Changing a minibinder against the uridine diphosphate glucose pyrophosphatase NUDT14

The target was NUDT14 from Polyphaga, with this sequence: MNNITNIVMKPLEKSIYLKPYTMHFTQNGAKRTWDLLSIHDSVAILLFNISRNVLIMVKQFRPAVYLGTINPEDRKMDSQIDTKKYPPENGITIEFCAGIVDKKLSLAEIAKEEILEECGYDVPLSSLQFIGSYRSGVGTSASVQTAYYCEITDEMKVTEGGGTEEELIEVIEMTVADVKKYVTQQDIVQSPPSFLFGIYWFLLNKGPSLKL

The starting design was a 69-residue minibinder: SNKITKEDALPMLRPLMQQLDDVQDRMARRRAADDSDDDGGYSAAERAADRQEQRQIRQQMPAVLERVQ

Backbone model:
Amino acid sequence: MNNITNIVMKPLEKSIYLKPYTMHFTQNGAKRTWDLLSIHDSVAILLFNISRNVLIMVKQFRPAVYLGTINPEDRKMDSQIDTKKYPPENGITIEFCAGIVDKKLSLAEIAKEEILEECGYDVPLSSLQFIGSYRSGVGTSASVQTAYYCEITDEMKVTEGGGTEEELIEVIEMTVADVKKYVTQQDIVQSPPSFLFGIYWFLLNKGPSLKL
Amino acid sequence: SNKITKEDALPMLRPLMQQLDDVQDRMARRRAADDSDDDGGYSAAERAADRQEQRQIRQQMPAVLERVQ
């Protein structure tokens, strides 16, 4: 994780990724409005390296997670956030390899591309196992997330990964025991709900969970 | 305890994920509303209650797995 400094909130001017709307409608005769945020759908890939029996995850700084830890009076527009009171480490997540659906490719092809870019593995499309699709953020965006499981080997690693020029991603390896400890910890788990679901799916279907 | 099959467990886990996602979405909306000049924003007590709800839901997930034969 890199040194993160000089954090300032600015009003959103234009975004190619976040499109706000207000829906106007009539429900049971009453006029209603609801603010919405349109965002891209996404894929996520639970990677299990069978050469060494480790899960391959990514760490990254998520500004949205960091923002969620800051009291509103401490994050006024155009002022620097006090990183001594709010360490940027509060925004570091552990997640699956993931990417947005913003190309004219199949979901499996997008998943394959993200595995290479983020984690450095070149996998066959046939190795991707569909886990499921679900909506996330149903009160706001309701984007669709599609999850895959993929077994990989050390021979499939062709680069170090780390993401593209606009991403800074750390590839990490966790044993099954380490990930079990992480998802059952008492403190806040700095991972999305889909990560928790994916890990428990893995333990149920692939691990020695028969003795859990 | 009540033992269940693997086929029973997965449908129990999916709603828990959805409940966590719903709480996170609610918290994000409440934080956004609190950034207004509204004095009736998202109090410390309300934030603590939401975090407690997240913890309670999260703890149910491993409990499901413990029931699998």

Every structure and every effect on binding described here was computed from a prediction of the interface, and none was measured.

With Leu20Tyr + Arg29Gln, the predicted affinity fell far below that of the starting design, which remained the baseline. In the binder's first helix, Leu20 had rested on target Pro193, while Arg29 had lain against target Trp34 and hydrogen-bonded to Thr140 and the backbone of Asp35 and Gly139. The mutant could not be placed reliably. Tyrosine may have been too bulky or glutamine too short, but the pair did not separate these possibilities.

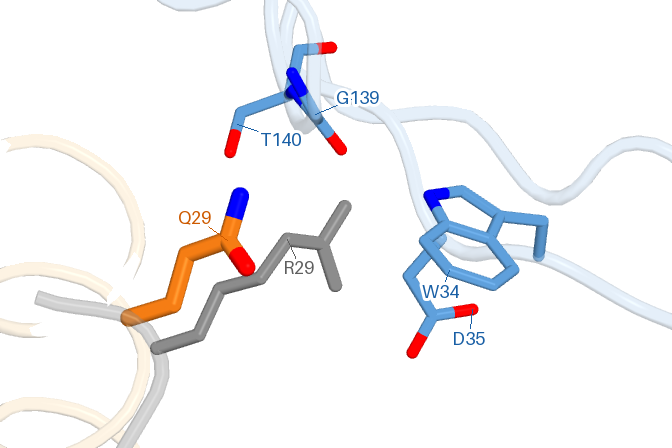
Arg29Gln laid onto the earlier pose near target Trp34, Asp35, Gly139 and Thr140, with the old side chain gray, the new one orange and target residues blue. The close-ups each come from a single predicted structure, whose polar contacts are dashed; the text counts only contacts that most of the models share.

Predicted binding after Leu10Tyr was much weaker. Leu10, also in the first helix, had nestled against target Phe197 and Trp201, and the tyrosine mutant had no dependable bound structure. A larger, rigid ring with a polar tip probably fitted this hydrophobic patch poorly.

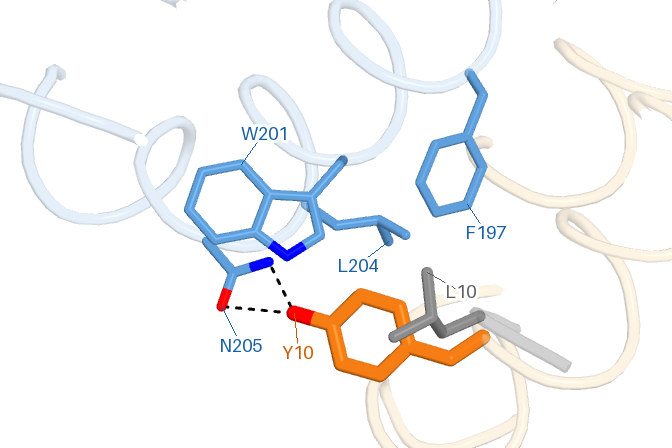
Leu10Tyr beside target Phe197, Trp201, Leu204 and Asn205.

The Arg58Leu + Glu66Phe mutant was predicted to bind far less strongly than the baseline. Both positions lay in the binder's second helix. Glu66 had no consistent contact, but Arg58 had hydrogen-bonded to the backbone of target Gln185 and Asp187 and leaned on Val189 and Leu196. No trustworthy complex emerged. A leucine side chain cannot form hydrogen bonds, which made position 58 the likelier cause.

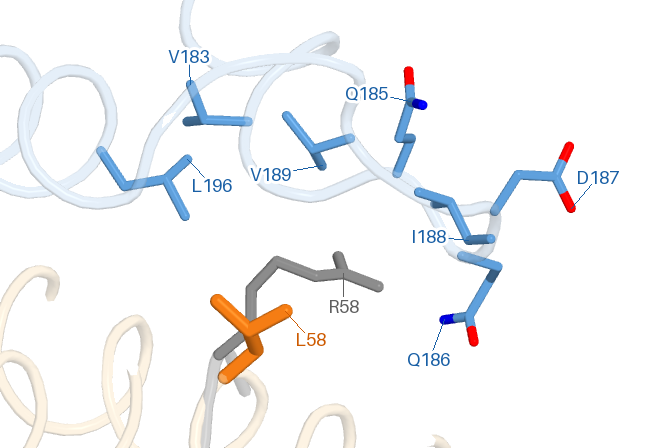
Arg58Leu laid onto the earlier pose near target Gln185, Asp187, Val189 and Leu196.

For Lys6Leu + Gln18Arg, binding was expected to decrease sharply. In the first helix, Lys6 had touched target Leu204, and Gln18 had only grazed target Arg135 and Val138. The mutant's placement was uncertain. A new arginine near target Arg135 might have been repelled, but the contacts did not establish which change mattered.

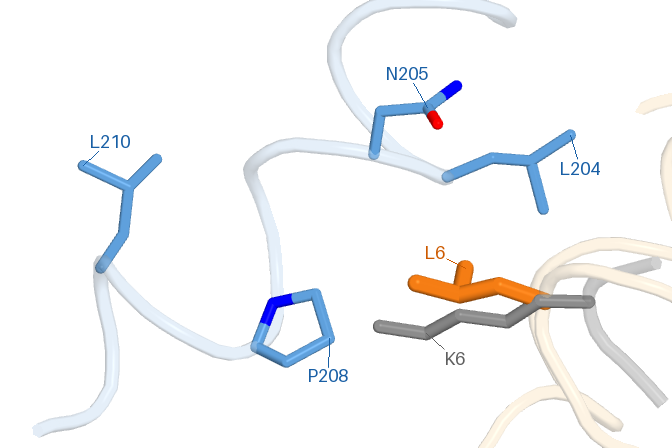
Lys6Leu near target Leu204, Asn205, Pro208 and Leu210.

With Ser43Thr, the predicted affinity stayed about where it was, and the baseline was kept. Neither serine nor threonine at this position in the binder's loop held a contact with the target, so the extra methyl group had little to act on.

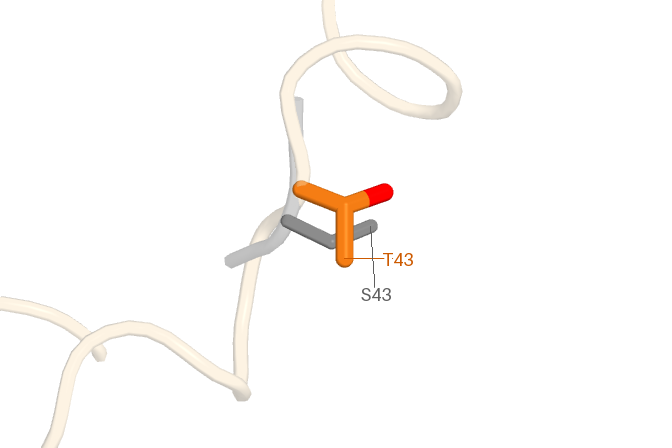
Ser43Thr, with no target residue close enough to be drawn.

Predicted binding after Arg14Met was stronger, and this mutant became the baseline. Arg14, in the first helix, had hydrogen-bonded to the backbone of target Ser133, whereas methionine settled against target Tyr134 and Phe197. A flexible, uncharged side chain seemingly suited these rings well enough to outweigh the lost bond. Elsewhere, binder Leu65 reached target Leu204, and binder Leu10 left target Phe197 and Trp201.

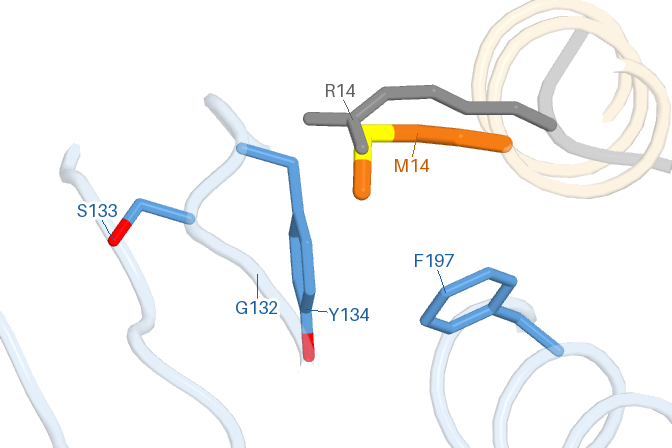
Arg14Met among target Ser133, Tyr134 and Phe197.

The Leu10Val + Arg58Leu mutant was predicted to bind far less strongly than the new baseline. Binder Leu10 had been lying on target Leu204, and the shorter valine merely brushed Trp201. Binder Arg58 had bonded to the backbone of target Gln186 and Asp187 and touched Val189 and Leu196; leucine kept only a faint contact with Leu196. Both sites loosened, so either could have contributed.

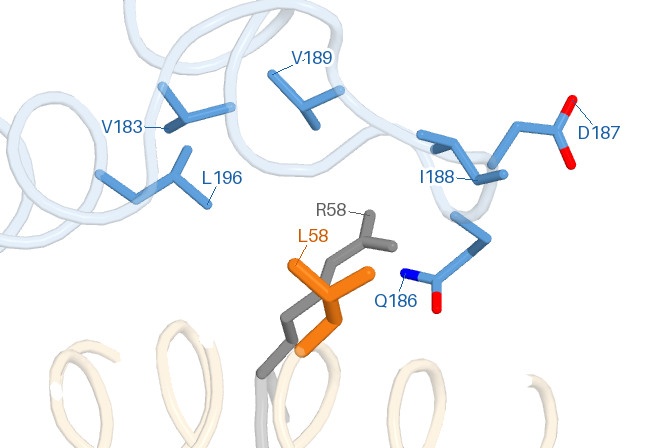
Arg58Leu near target Gln186, Asp187, Val189 and Leu196.

For Arg51Asp + Arg58Gln, binding was expected to increase, and both changes joined the baseline. Position 51, in the second helix, touched target Ile188 before and after. Gln58 gave up arginine's contact with target Leu196 but hydrogen-bonded to the backbone of Gln185, Asp187 and Val189 and lay against Ile188 and Val189. Binder Gln54 also reached target Ile188, and binder Gln59 bonded to the backbone of target Gln185. An amide can both donate and accept hydrogen bonds, which plausibly suited this loop's exposed backbone, although the gain belonged to the pair.

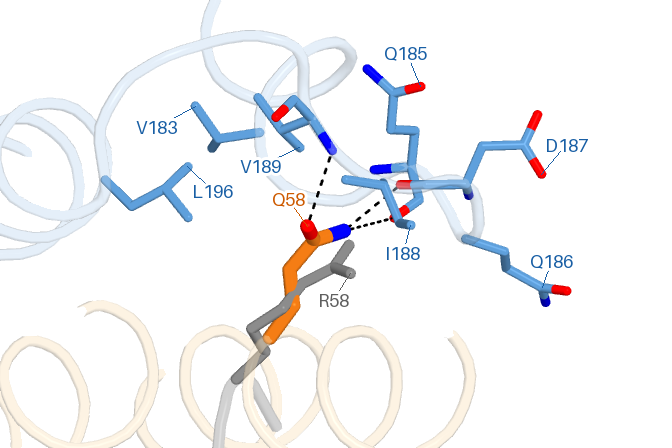
Arg58Gln against target Gln185, Asp187, Ile188 and Val189.

With Arg47Lys + Met61Phe, the predicted affinity rose, and both second-helix changes were carried forward. Arg47 had only skimmed target Asn71 and Pro72, whereas lysine hydrogen-bonded to the backbone of Gly68 and rested on Thr69 and Ile70. Met61 had touched target Leu196, Phe197 and Tyr200; phenylalanine kept Leu196 and Tyr200. The lysine's new hold, the ring's broad hydrophobic face or both could have helped.

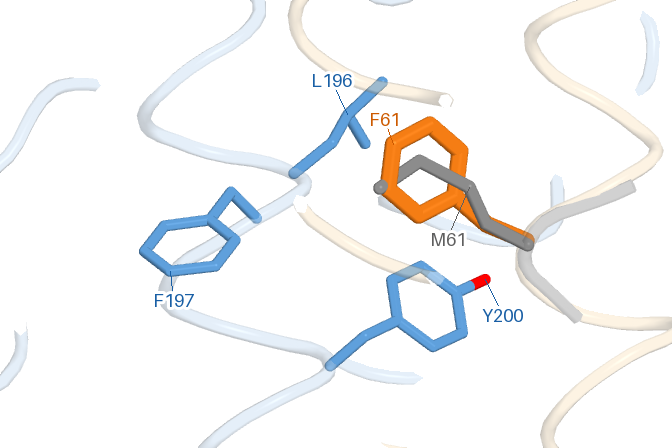
Met61Phe beside target Leu196, Phe197 and Tyr200.

Predicted binding after Gln18Trp was about the same, so the change was not kept. In this baseline, binder Gln18 hydrogen-bonded to the backbone of target Arg135. Tryptophan lost that bond and made only glancing contact with target Tyr134 and Arg135, while binder Arg31 gained contact with target Leu67. Neither the bond nor the added bulk seemed to count for much.

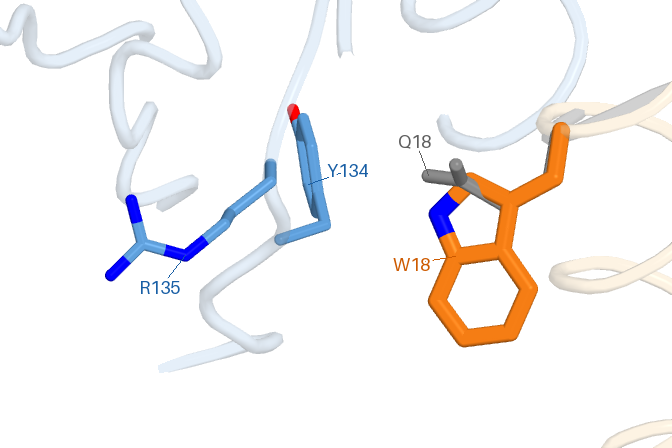
Gln18Trp near target Tyr134 and Arg135.

The Asp21Glu + Asp34Gly mutant was predicted to bind about as strongly as the baseline, which stood. In the first helix, Glu21 preserved aspartate's hydrogen bonds to target Ser136 and the backbone of Gly137, and also reached Pro193. Binder Asp25 lost its bond to target Thr140, and position 34, in the binder's loop, had no lasting contact with either residue. The longer acid apparently did much the same job as the shorter one.

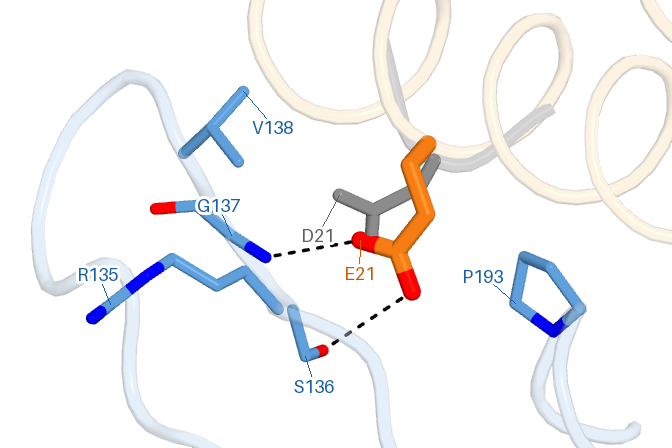
Asp21Glu near target Ser136, Gly137 and Pro193.

For Arg55Lys + Phe61Val, binding was expected to decrease greatly. In the second helix, Lys55 sat on target Ile188, which arginine had hardly reached, but Val61 lost target Leu196 and kept only Tyr200. Binder Leu13 also lost target Tyr200 and Trp201, and binder Leu10 lost target Asn205. New contacts from binder Gln59 to target Gln186 and binder Pro62 to target Thr184 did not compensate. Valine was probably too small to maintain the surrounding hydrophobic cluster.

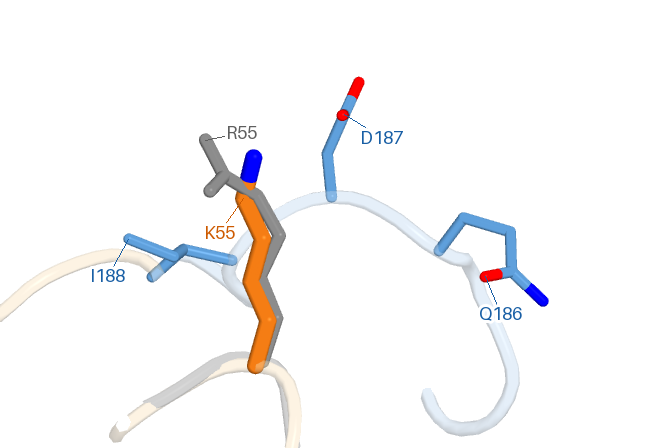
Arg55Lys near target Gln186, Asp187 and Ile188.

With Ser43Thr, now made in the newer baseline, the predicted affinity again stayed about level, and serine was retained. Both side chains just brushed target Pro72. The bond from binder Asp25 to target Thr140 disappeared at no evident cost.

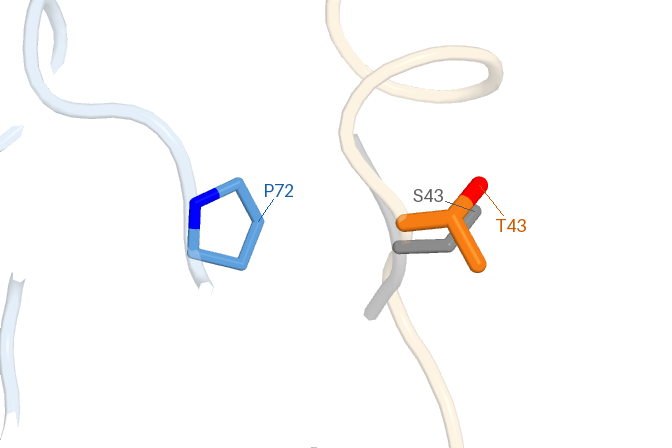
Ser43Thr near target Pro72.

Predicted binding after Phe61Val + Pro62Trp was much weaker. Both original binder residues had pressed against target Tyr200, with Phe61 also covering Leu196, and the mutant yielded no credible complex. Shrinking one side chain while greatly enlarging its neighbor may have spoiled the fit against the target's helix.

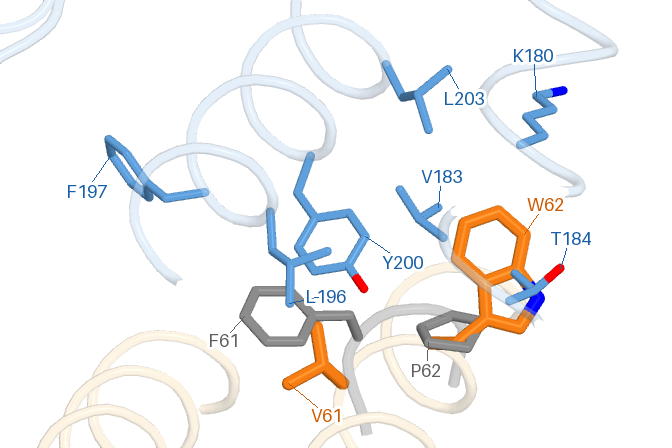
Phe61Val + Pro62Trp near target Thr184, Leu196, Phe197 and Tyr200.

The Met17Asp + Pro62Lys mutant was predicted to bind far less strongly than the baseline. Met17, in the first helix, had been tucked among target Tyr134, Pro193, Ser194 and Phe197, while binder Pro62 had touched target Tyr200. The mutant's position on the target was unresolved. Burying a charge in methionine's largely nonpolar site would be costly, though the lysine could also have contributed.

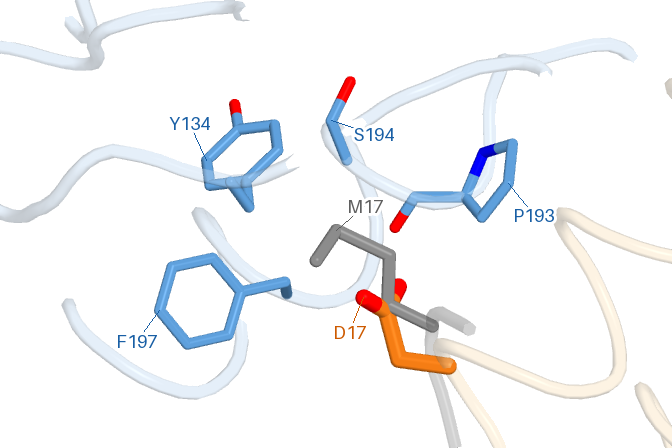
Met17Asp among target Tyr134, Pro193, Ser194 and Phe197.

For Arg31Gln + Phe61Ile, binding was expected to decrease steeply. Arg31, in the first helix, had touched target Gly68 and sat near the like-charged Arg75; glutamine removed that repulsion and rested on Arg75. However, Ile61 lost target Leu196, as valine had. Binder Ala9, Leu10 and Leu13 lost target Leu204, Asn205 and Tyr200, respectively, although binder Arg55 and Pro62 gained contacts. The recurring pattern suggested that short, beta-branched side chains filled position 61 poorly.

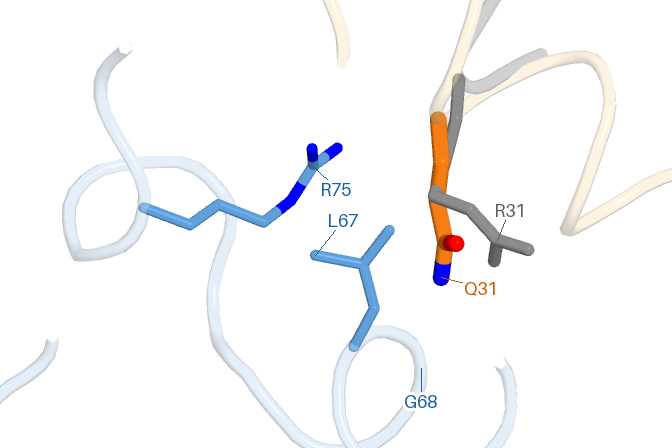
Arg31Gln near target Leu67, Gly68 and Arg75.

With Phe61Trp + Pro62Gln, the predicted affinity fell, though less severely than with valine or isoleucine at 61. Tryptophan kept target Leu196 and Tyr200 and added Phe197. Gln62 traded target Tyr200 for contact with Thr184 and hydrogen bonds to the backbone of Thr184 and Gln185. Binder Asp34 gained a salt bridge to target Arg75, while binder Lys6 lost target Leu204. These contacts did not readily explain the decline.

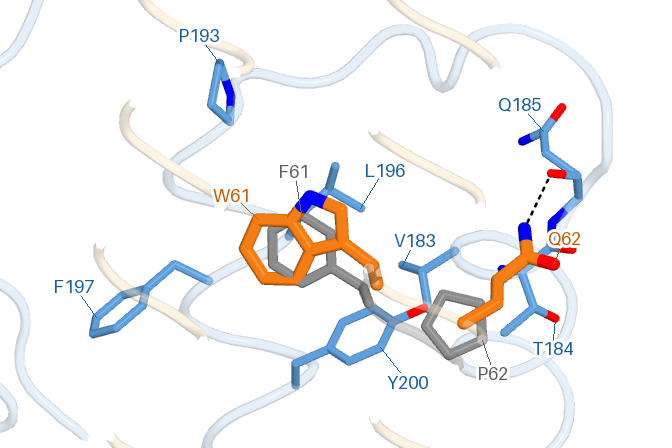
Phe61Trp + Pro62Gln near target Thr184, Gln185, Leu196, Phe197 and Tyr200.

Predicted binding after Asp21Ser was about the same, and the baseline stayed. Serine lost the hydrogen bonds to target Ser136 and Gly137, only grazing Ser136 and Pro193. Binder Asp25 exchanged target Gly137 and Thr140 for a backbone bond to Val138, and binder Lys47 gained target Asn71 and Pro72. The bonds at position 21 seemed dispensable, perhaps because other contacts could adjust.

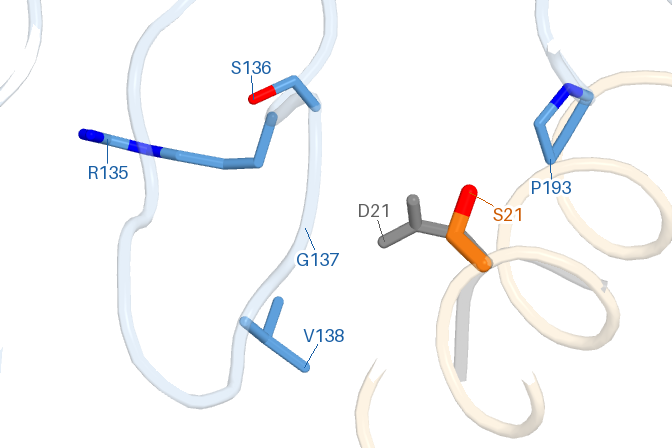
Asp21Ser near target Ser136, Gly137 and Pro193.

The best design overall carried Arg14Met + Arg47Lys + Arg51Asp + Arg58Gln + Met61Phe. It had a confidently modelled interface and was predicted to bind far more strongly than the starting design. Its sequence was: SNKITKEDALPMLMPLMQQLDDVQDRMARRRAADDSDDDGGYSAAEKAADDQEQRQIQQQFPAVLERVQ

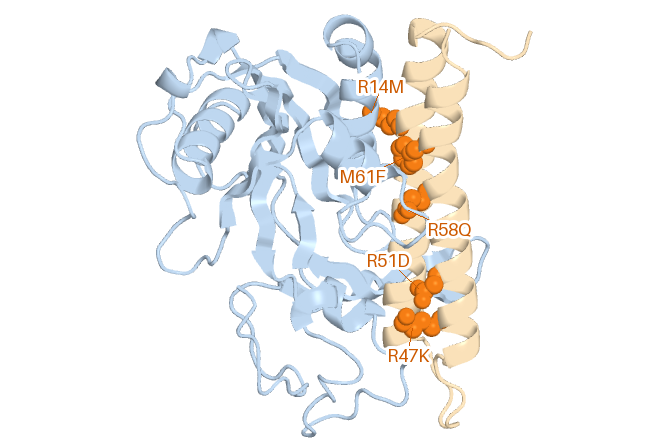
The whole final complex, with the target pale blue, the binder pale orange and the side chains that differ from the start as orange spheres.

Taken together, the predictions favored hydrophobic cover for the target's helix from Pro193 to Asn205 and for neighboring Tyr134, supplied by binder Leu10, Leu13, Met14, Met17, Phe61, Pro62 and Leu65. Methionine over arginine at 14 was the one gain isolated to a single change, and leucine was clearly preferred to tyrosine at 10. From paired changes, the predictions favored phenylalanine at 61, reaching both target Leu196 and Tyr200, and glutamine at 58, bonding to the backbone of the target's Gln185 to Val189 loop. Their partners were Lys47, against target Gly68 to Ile70, and Asp51, against target Ile188.

The predictions argued for avoiding valine or isoleucine at binder position 61, leucine at 58 and aspartate at 17, and for caution in replacing Pro62, though all of these were tested alongside another change. They tolerated tryptophan at 18, glutamate or serine at 21 and threonine at 43, so effort looked best spent on the fit of the hydrophobic cluster and on a hydrogen-bonding side chain at 58.